# Side-chain substitutions in a minibinder against an SCP2 sterol-binding domain

A methionine near the start of a target helix lay at the heart of this binding site, ringed by side chains from a 94-residue helical minibinder. The target was the SCP2 sterol-binding domain-containing protein from a Candidatus Jordarchaeia archaeon.

Target sequence: MVKFFTLDFFKGLANELNKNPAFQSSMADFKGSMILRAVDKNLSVYFEINNGKLENLKTAEAGDKADYILEGSYDTWVRIGKAELMAREAIMSGAIKLEGSFMTLVSYADGFGVLLGTMAQAPKEF

Starting binder sequence: SSKQFQEDFKKFIEEKDVKKLAEELKETGEKGKKALAEFLLDEEIFEAFIDALIESSKEETVKKLLKEFKEGVLKDKENAYTNILNFLHLWVPN

Folding the sequences together gives this model.
């Protein structure tokens, strides 16, 4: 089993999303770079979503830029990864800090919903 | 708690700047307005969002209109989506 929130985990997630027609259609006109960070464990990922596909996955470095940066504790991400906490509620409460357009993320809620649902179903250990 | 969530979200809206949020929403067009209207069907989220707009307004007539709109949506849940979406078009014209 792949460890949650590692680069290997996100590569597996990308492989599943890149085969998912619902993700591809909902994100067909989305183009953006993302960084997700579990700040207390110093775990991070950078990836791009380009026309329904995740590309260019790598570990993000401190100070790296992206169109959307989401930061929170590992425990917060674990709760999201177990579907015990909705990511949108985490952002709105400040448990996940967002840099970037909130309204654009809301506009693509269906596509990000597929991403988060796939994350919750992916085999992983914590 | 419900009260803590509303307080946290109001702070989130304030830190993002209401004017900047309006500009972000304008960039998303009709898709964004429909998605936001559905998002605001949650009464706690709706109240916090509208309260942030009320507090950011400098004109008392605008504050009064927003307060009346807020109460109207809460009293007419069957038409909440339509009323919220119409408001978003007035707030941020396409």
């Amino acid at each position: 089993m792949v460890k949650f929130f590692t680069l290997d985990f996100f590569k597996g997630l990308a492989n599943e999303l890149n085969k998912n027609p619902a993700f591809q259609s909902s994100m067909a006109d989305f183009k953006g770079s993302m960084i997700l960070r579990a700040v207390d464990k110093n775990l991070s990922v950078y990836f791009e979503i380009n026309n329904g596909k995740l590309e260019n996955l790598k570990t993000a470095e401190a100070g790296d830029k992206a169109d959307y940066i989401l930061e929170g504790s590992y425990d917060t991400w674990v709760r999201i990864g177990k579907a015990e906490l909705m990511a949108r509620e985490a952002i709105m409460s400040g448990a996940i800090k967002l840099e970037g357009s909130f309204m654009t993320l809301v506009s693509y809620a269906d596509g990000f919903g597929v991403l988060l649902g796939t994350m919750a179903q992916a085999p992983k250990e914590f | 708690s419900s009260k803590q969530f509303q307080e946290d979200f109001k702070k989130f809206i304030e830190e993002k700047d209401v004017k900047k949020l309006a500009e972000e929403l304008k960039e998303t067009g009709e898709k964004g307005k429909k998605a936001l209207a559905e998002f605001l069907l949650d009464e706690e989220i709706f109240e916090a969002f509208i309260d942030a707009l009320i507090e950011s307004s400098k004109e008392e007539t605008v504050k009064k209109l927003l307060k009346e709109f807020k109460e109207g949506v809460l009293k007419d849940k069957e038409n909440a989506y339509t009323n919220i979406l119409n408001f978003l078009h007035l707030w941020v014209p396409n």

That methionine was target M103. Binder helices 2 and 3 covered it and its neighbours, including F102 and V106, while helix 1 lay against target I91, M92 and S93. All structures and binding outcomes here were computed, and none was tested by experiment. Each round altered the parent sequence, meaning the best design so far, and was judged against it.

## Round 1: F9Y and L36A

For the variant with F9Y and L36A, the predicted binding affinity declined sharply. In the parent sequence, F9 in helix 1 rested on target M92, and L36 in helix 3 on target M103. The variant could not be placed reliably on the target. Either a hydroxyl at a nonpolar contact or a cavity left by alanine could have been responsible, and neither substitution was kept.

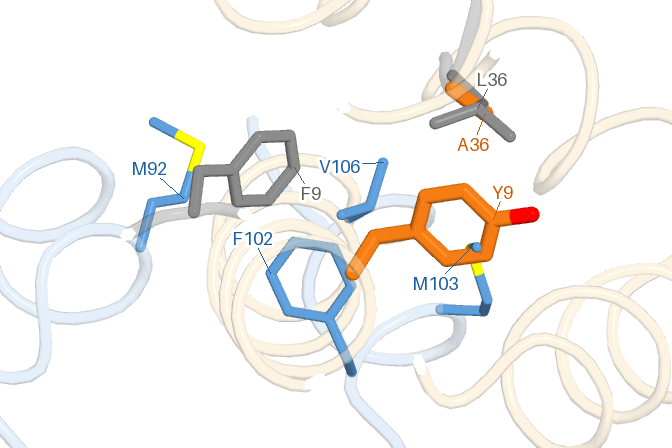
F9Y and L36A laid onto the parent pose, with old side chains in gray, new ones in orange, and target M92, F102, M103 and V106 in blue. Only one of the repeated predictions is pictured each time, with dashes for its possible hydrogen bonds; the text goes by what most predictions agree on, which may be fewer bonds.

## Round 2: F39M

Adding F39M to the binder was expected to make binding tighter. The phenylalanine in helix 3 had touched target M92 and F102, whereas methionine reached R88, F102 and V106. Methionine is nonpolar but flexible, so it may have followed this surface better than a rigid ring. F39M entered the parent sequence.

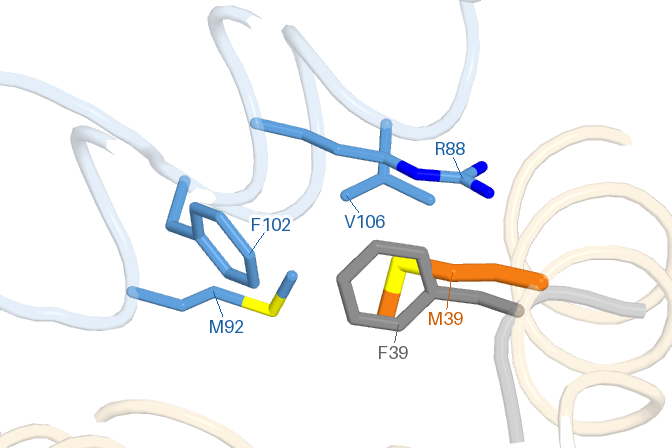
F39M with target R88, M92, F102 and V106.

## Round 3: L36F

Predicted affinity for the L36F variant went up. Phenylalanine kept leucine's contact with target M103 and extended to V106, suggesting that there had been room for a larger hydrophobic group. Binder F12 lost a contact with target M92, apparently an affordable cost. L36F was carried forward alongside F39M.

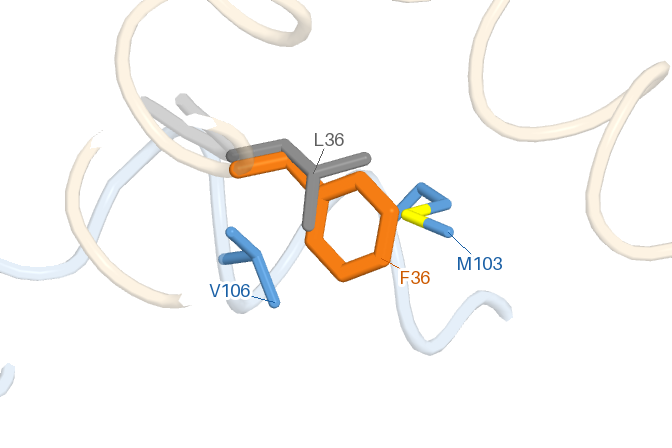
L36F with target M103 and V106.

## Round 4: F36W

In a word, the prediction for F36W was worse, and by a wide margin. Where phenylalanine had fitted against target M103 and V106, tryptophan left the binder without a trustworthy bound arrangement. Its double ring probably exceeded the space available, a reminder that one useful increase in size need not invite another. F36 stayed.

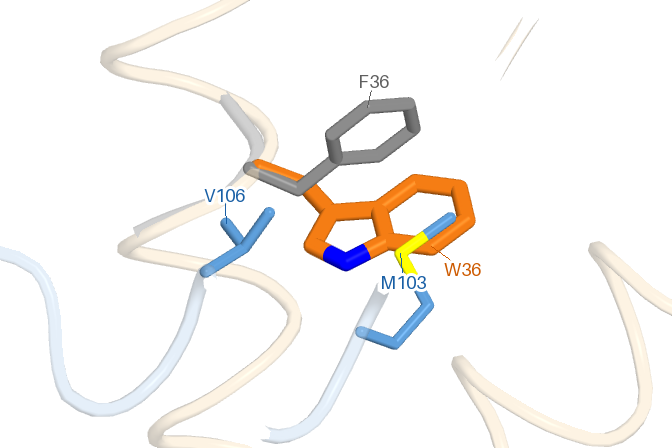
F36W laid onto the parent pose, beside target M103 and V106.

## Round 5: L25I

With L25I in place, the binder was predicted to bind the target less well. This helix 2 position still touched target M103, but binder L21 lost its contact with target F102, while binder F12 regained target M92. Isoleucine branches closer to the backbone than leucine, and that difference in shape may have disturbed the neighbouring packing. The substitution was dropped.

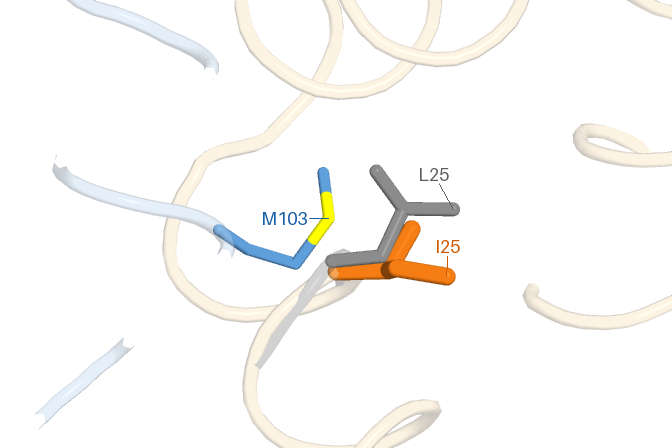
L25I with target M103.

## Round 6: K31Y

Against the target, K31Y made for a worse predicted binder. The lysine in helix 3 had lain along target S107 and Y108 and formed a salt bridge with target D29. Tyrosine held no lasting contact, and the binder adopted a different pose. A neutral ring was apparently a poor replacement for a slender chain with a charged tip, and K31 remained.

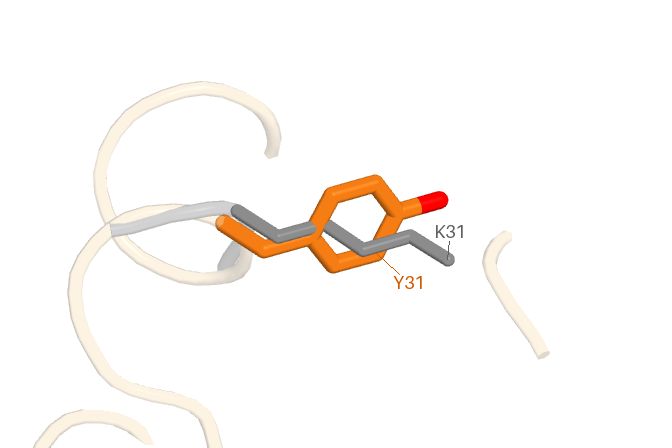
K31Y, with the parent binder laid onto the new pose.

## Round 7: K16R and L66A

For the variant with K16R and L66A, the computed binding affinity improved. K16 in helix 1 had hydrogen bonded to the backbone of target G100, in a loop. Arginine kept that bond and also reached the backbone of target L98, in a strand, while binder F12 regained its contact with target M92. Position 66, in helix 5, had no persistent target contact before or after.

Arginine's broad guanidinium group can donate hydrogen bonds to several carbonyls, making it a plausible source of the gain, but neither substitution was tried alone. Both joined the parent sequence.

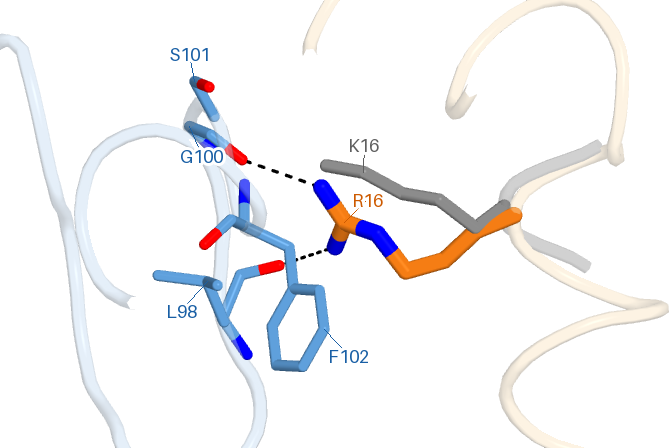
K16R with target L98, G100, S101 and F102.

## Round 8: F5K

Adding F5K to the binder was expected to make binding much weaker. The helix 1 phenylalanine had leaned on target E89 and M92. Lysine might in principle have paired with the glutamate, but it found no stable partner and the pose changed. Nonpolar cover over this patch seemed to matter more than a possible charge pair, and F5 was retained.

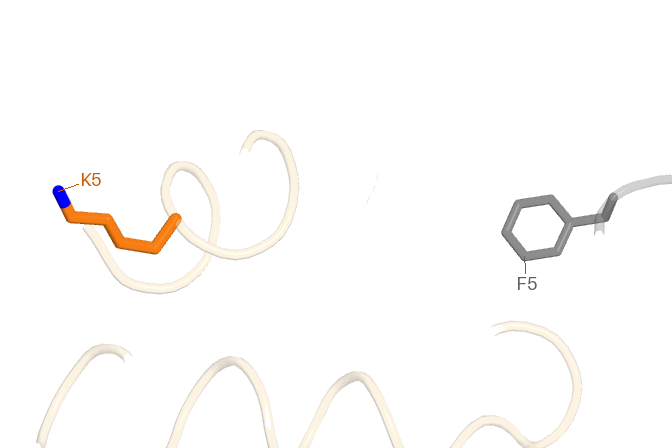
F5K, with the parent binder laid onto the new pose.

## Round 9: L21I

Predicted affinity for the L21I variant went down. Leucine in helix 2 had nestled against target F102 and M103, which isoleucine only grazed. As at binder position 25, equal size and similar hydrophobicity did not make the isomers interchangeable, probably because leucine carries its bulk farther from the helix. The parent sequence kept L21.

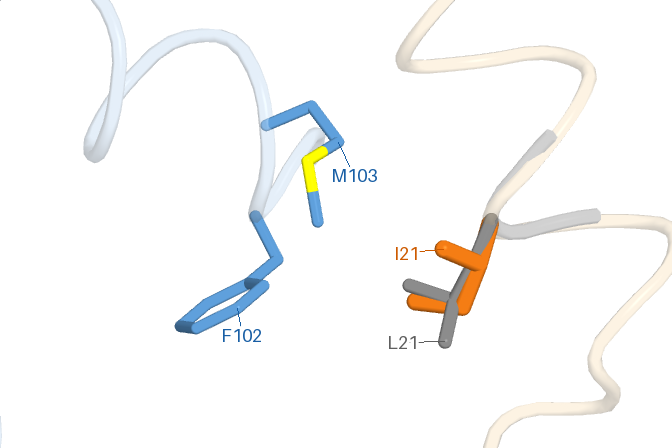
L21I with target F102 and M103.

## Round 10: S2K

Summed up in a word, the predicted effect of S2K was neutral. Neither serine nor lysine at the start of helix 1 engaged the target consistently, so the added charge presumably had little to act on. It was not carried forward.

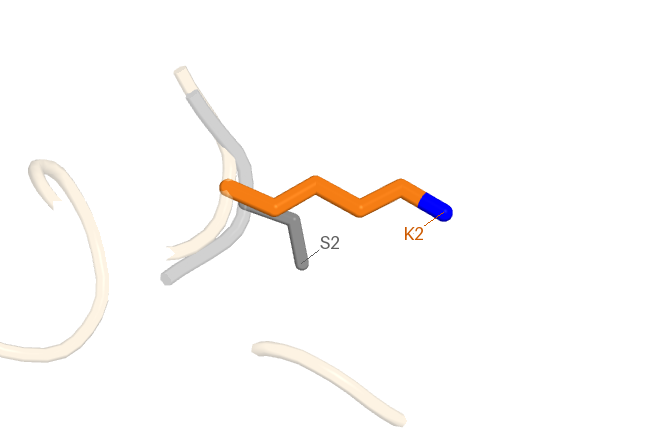
S2K in the binder, with no target residue close enough to be drawn.

## Round 11: E24G and K31A

With E24G and K31A in place, the binder was predicted to bind the target far worse. E24 in helix 2 had touched target S101 and M103 and hydrogen bonded to the backbone of F102 and M103. Binder K31 had rested on target S107 and Y108. Neither replacement maintained a target contact, and the binder sat differently.

A carboxylate suits the exposed backbone NH groups at the start of a helix, so E24 may have served as an anchor. Glycine can also destabilize a helix. These effects could not be separated from the loss of the lysine, and both substitutions were discarded.

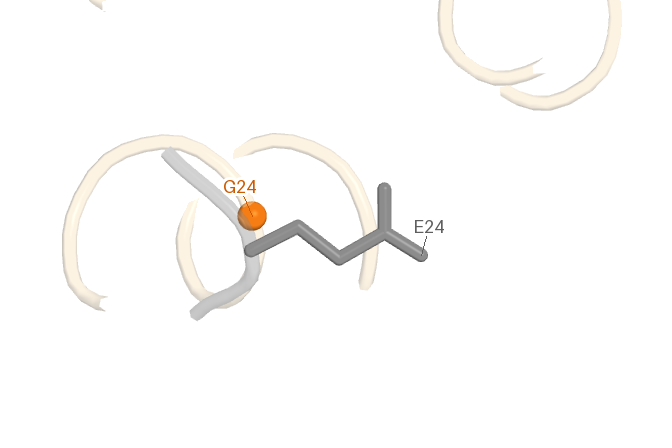
E24G, with the parent binder laid onto the new pose.

## Round 12: L25R

Against the target, L25R made for a much poorer binder in the prediction. Leucine had pressed against target M103, but with arginine no dependable pose emerged. Burying a long, charged side chain beside methionine was probably costly. Together with L25I, this suggested that both shape and nonpolar character mattered here. L25 stayed.

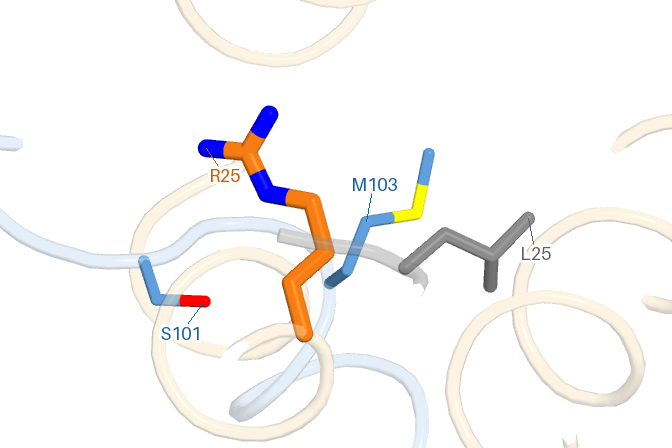
L25R laid onto the parent pose, beside target S101 and M103.

## Round 13: F36Y

For the F36Y variant, the modelled binding affinity declined steeply. Tyrosine touched target M103 and V106 just as phenylalanine had, so the contacts did not explain the loss. One possibility was that the added hydroxyl lacked room or a hydrogen-bond partner in a snug, nonpolar space. The parent sequence kept F36.

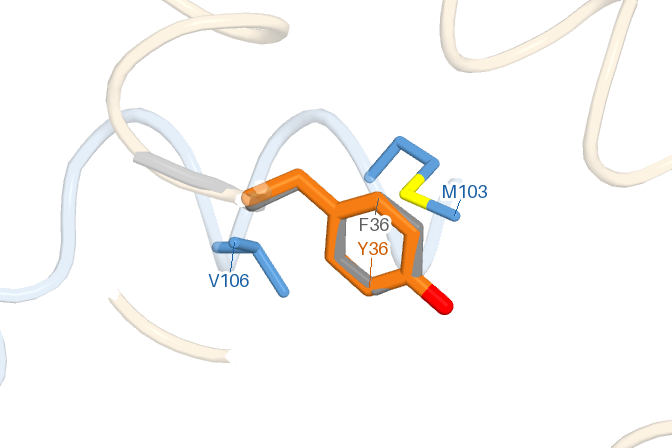
F36Y with target M103 and V106.

## Round 14: Y81E

Adding Y81E to the binder was expected to leave binding about the same. This helix 6 position had no sustained target contact with either side chain, which may be why so large a chemical change was tolerated. The parent sequence was unchanged.

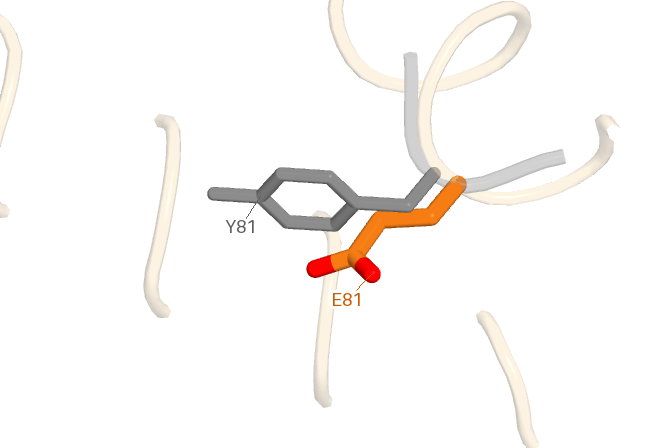
Y81E in the binder, with no target residue close enough to be drawn.

## Round 15: K31W

Predicted affinity for the K31W variant went down a long way. Lysine's contacts with target S107 and Y108 disappeared, tryptophan established no lasting ones, and the binder shifted to another pose. This echoed K31Y and suggested that bulky aromatic groups fitted poorly here, even with a target tyrosine nearby. K31 was retained.

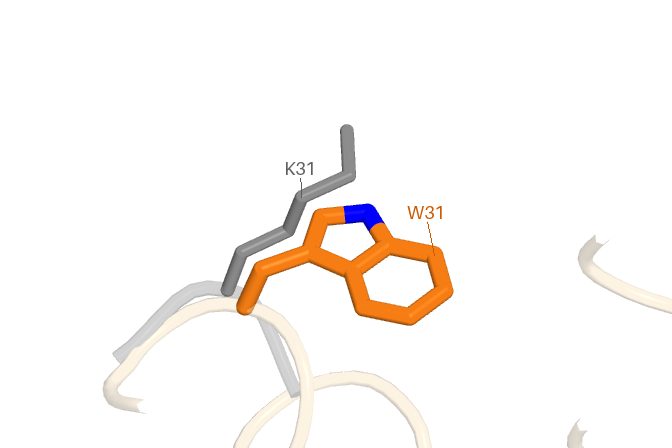
K31W, with the parent binder laid onto the new pose.

## Round 16: M39H

The word for the M39H prediction was worse, and greatly so. In the parent sequence, M39 by now spanned target R88, M92, F102 and V106. Histidine merely brushed R88, V106 and A109. Its shorter, polar ring probably could not fill the space between the target's hydrophobic side chains, and the substitution was rejected.

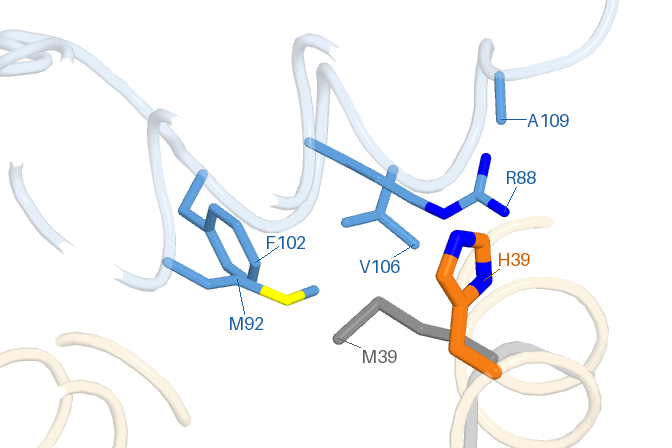
M39H with target R88, M92, F102, V106 and A109.

## The final design: K16R, L36F, F39M and L66A

The best design was the parent sequence established in round 7. Its predicted binding was far better than that of the starting design, and its interface was modelled with confidence.

Final binder sequence: SSKQFQEDFKKFIEERDVKKLAEELKETGEKGKKAFAEMLLDEEIFEAFIDALIESSKEETVKKLAKEFKEGVLKDKENAYTNILNFLHLWVPN

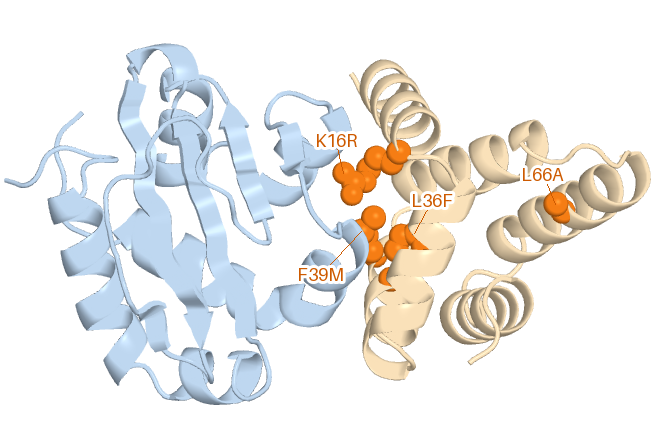
The whole final complex, with the target in pale blue, the binder in pale orange, and the side chains of K16R, L36F, F39M and L66A as orange spheres.

## What this target wanted from a binder

The predictions favored closely fitted nonpolar side chains over target M92, F102, M103 and V106. Among the residues tried, that meant flexible methionine at binder position 39, phenylalanine at 36 and 5, and leucine at 21 and 25. Binder F9, F12 and I45 added cover over target M92, while binder D8, T28 and A35 completed the interface, although none of these was varied alone.

Around that core, the favored design used long polar side chains. Binder E24 bonded to the backbone of target F102 and M103, binder R16 bonded to that of L98 and G100, and binder K31 lay along target S107 and Y108. The evidence for E24 and R16 came only from paired substitutions. Changes outside the interface, at binder positions 2 and 81, made little difference.

The predictions argued against positive charge at binder positions 5 and 25, isoleucine at 21 and 25, tyrosine or tryptophan at 31 and 36, and histidine at 39. Extra bulk was favored where it stayed nonpolar and appeared to fit the space available.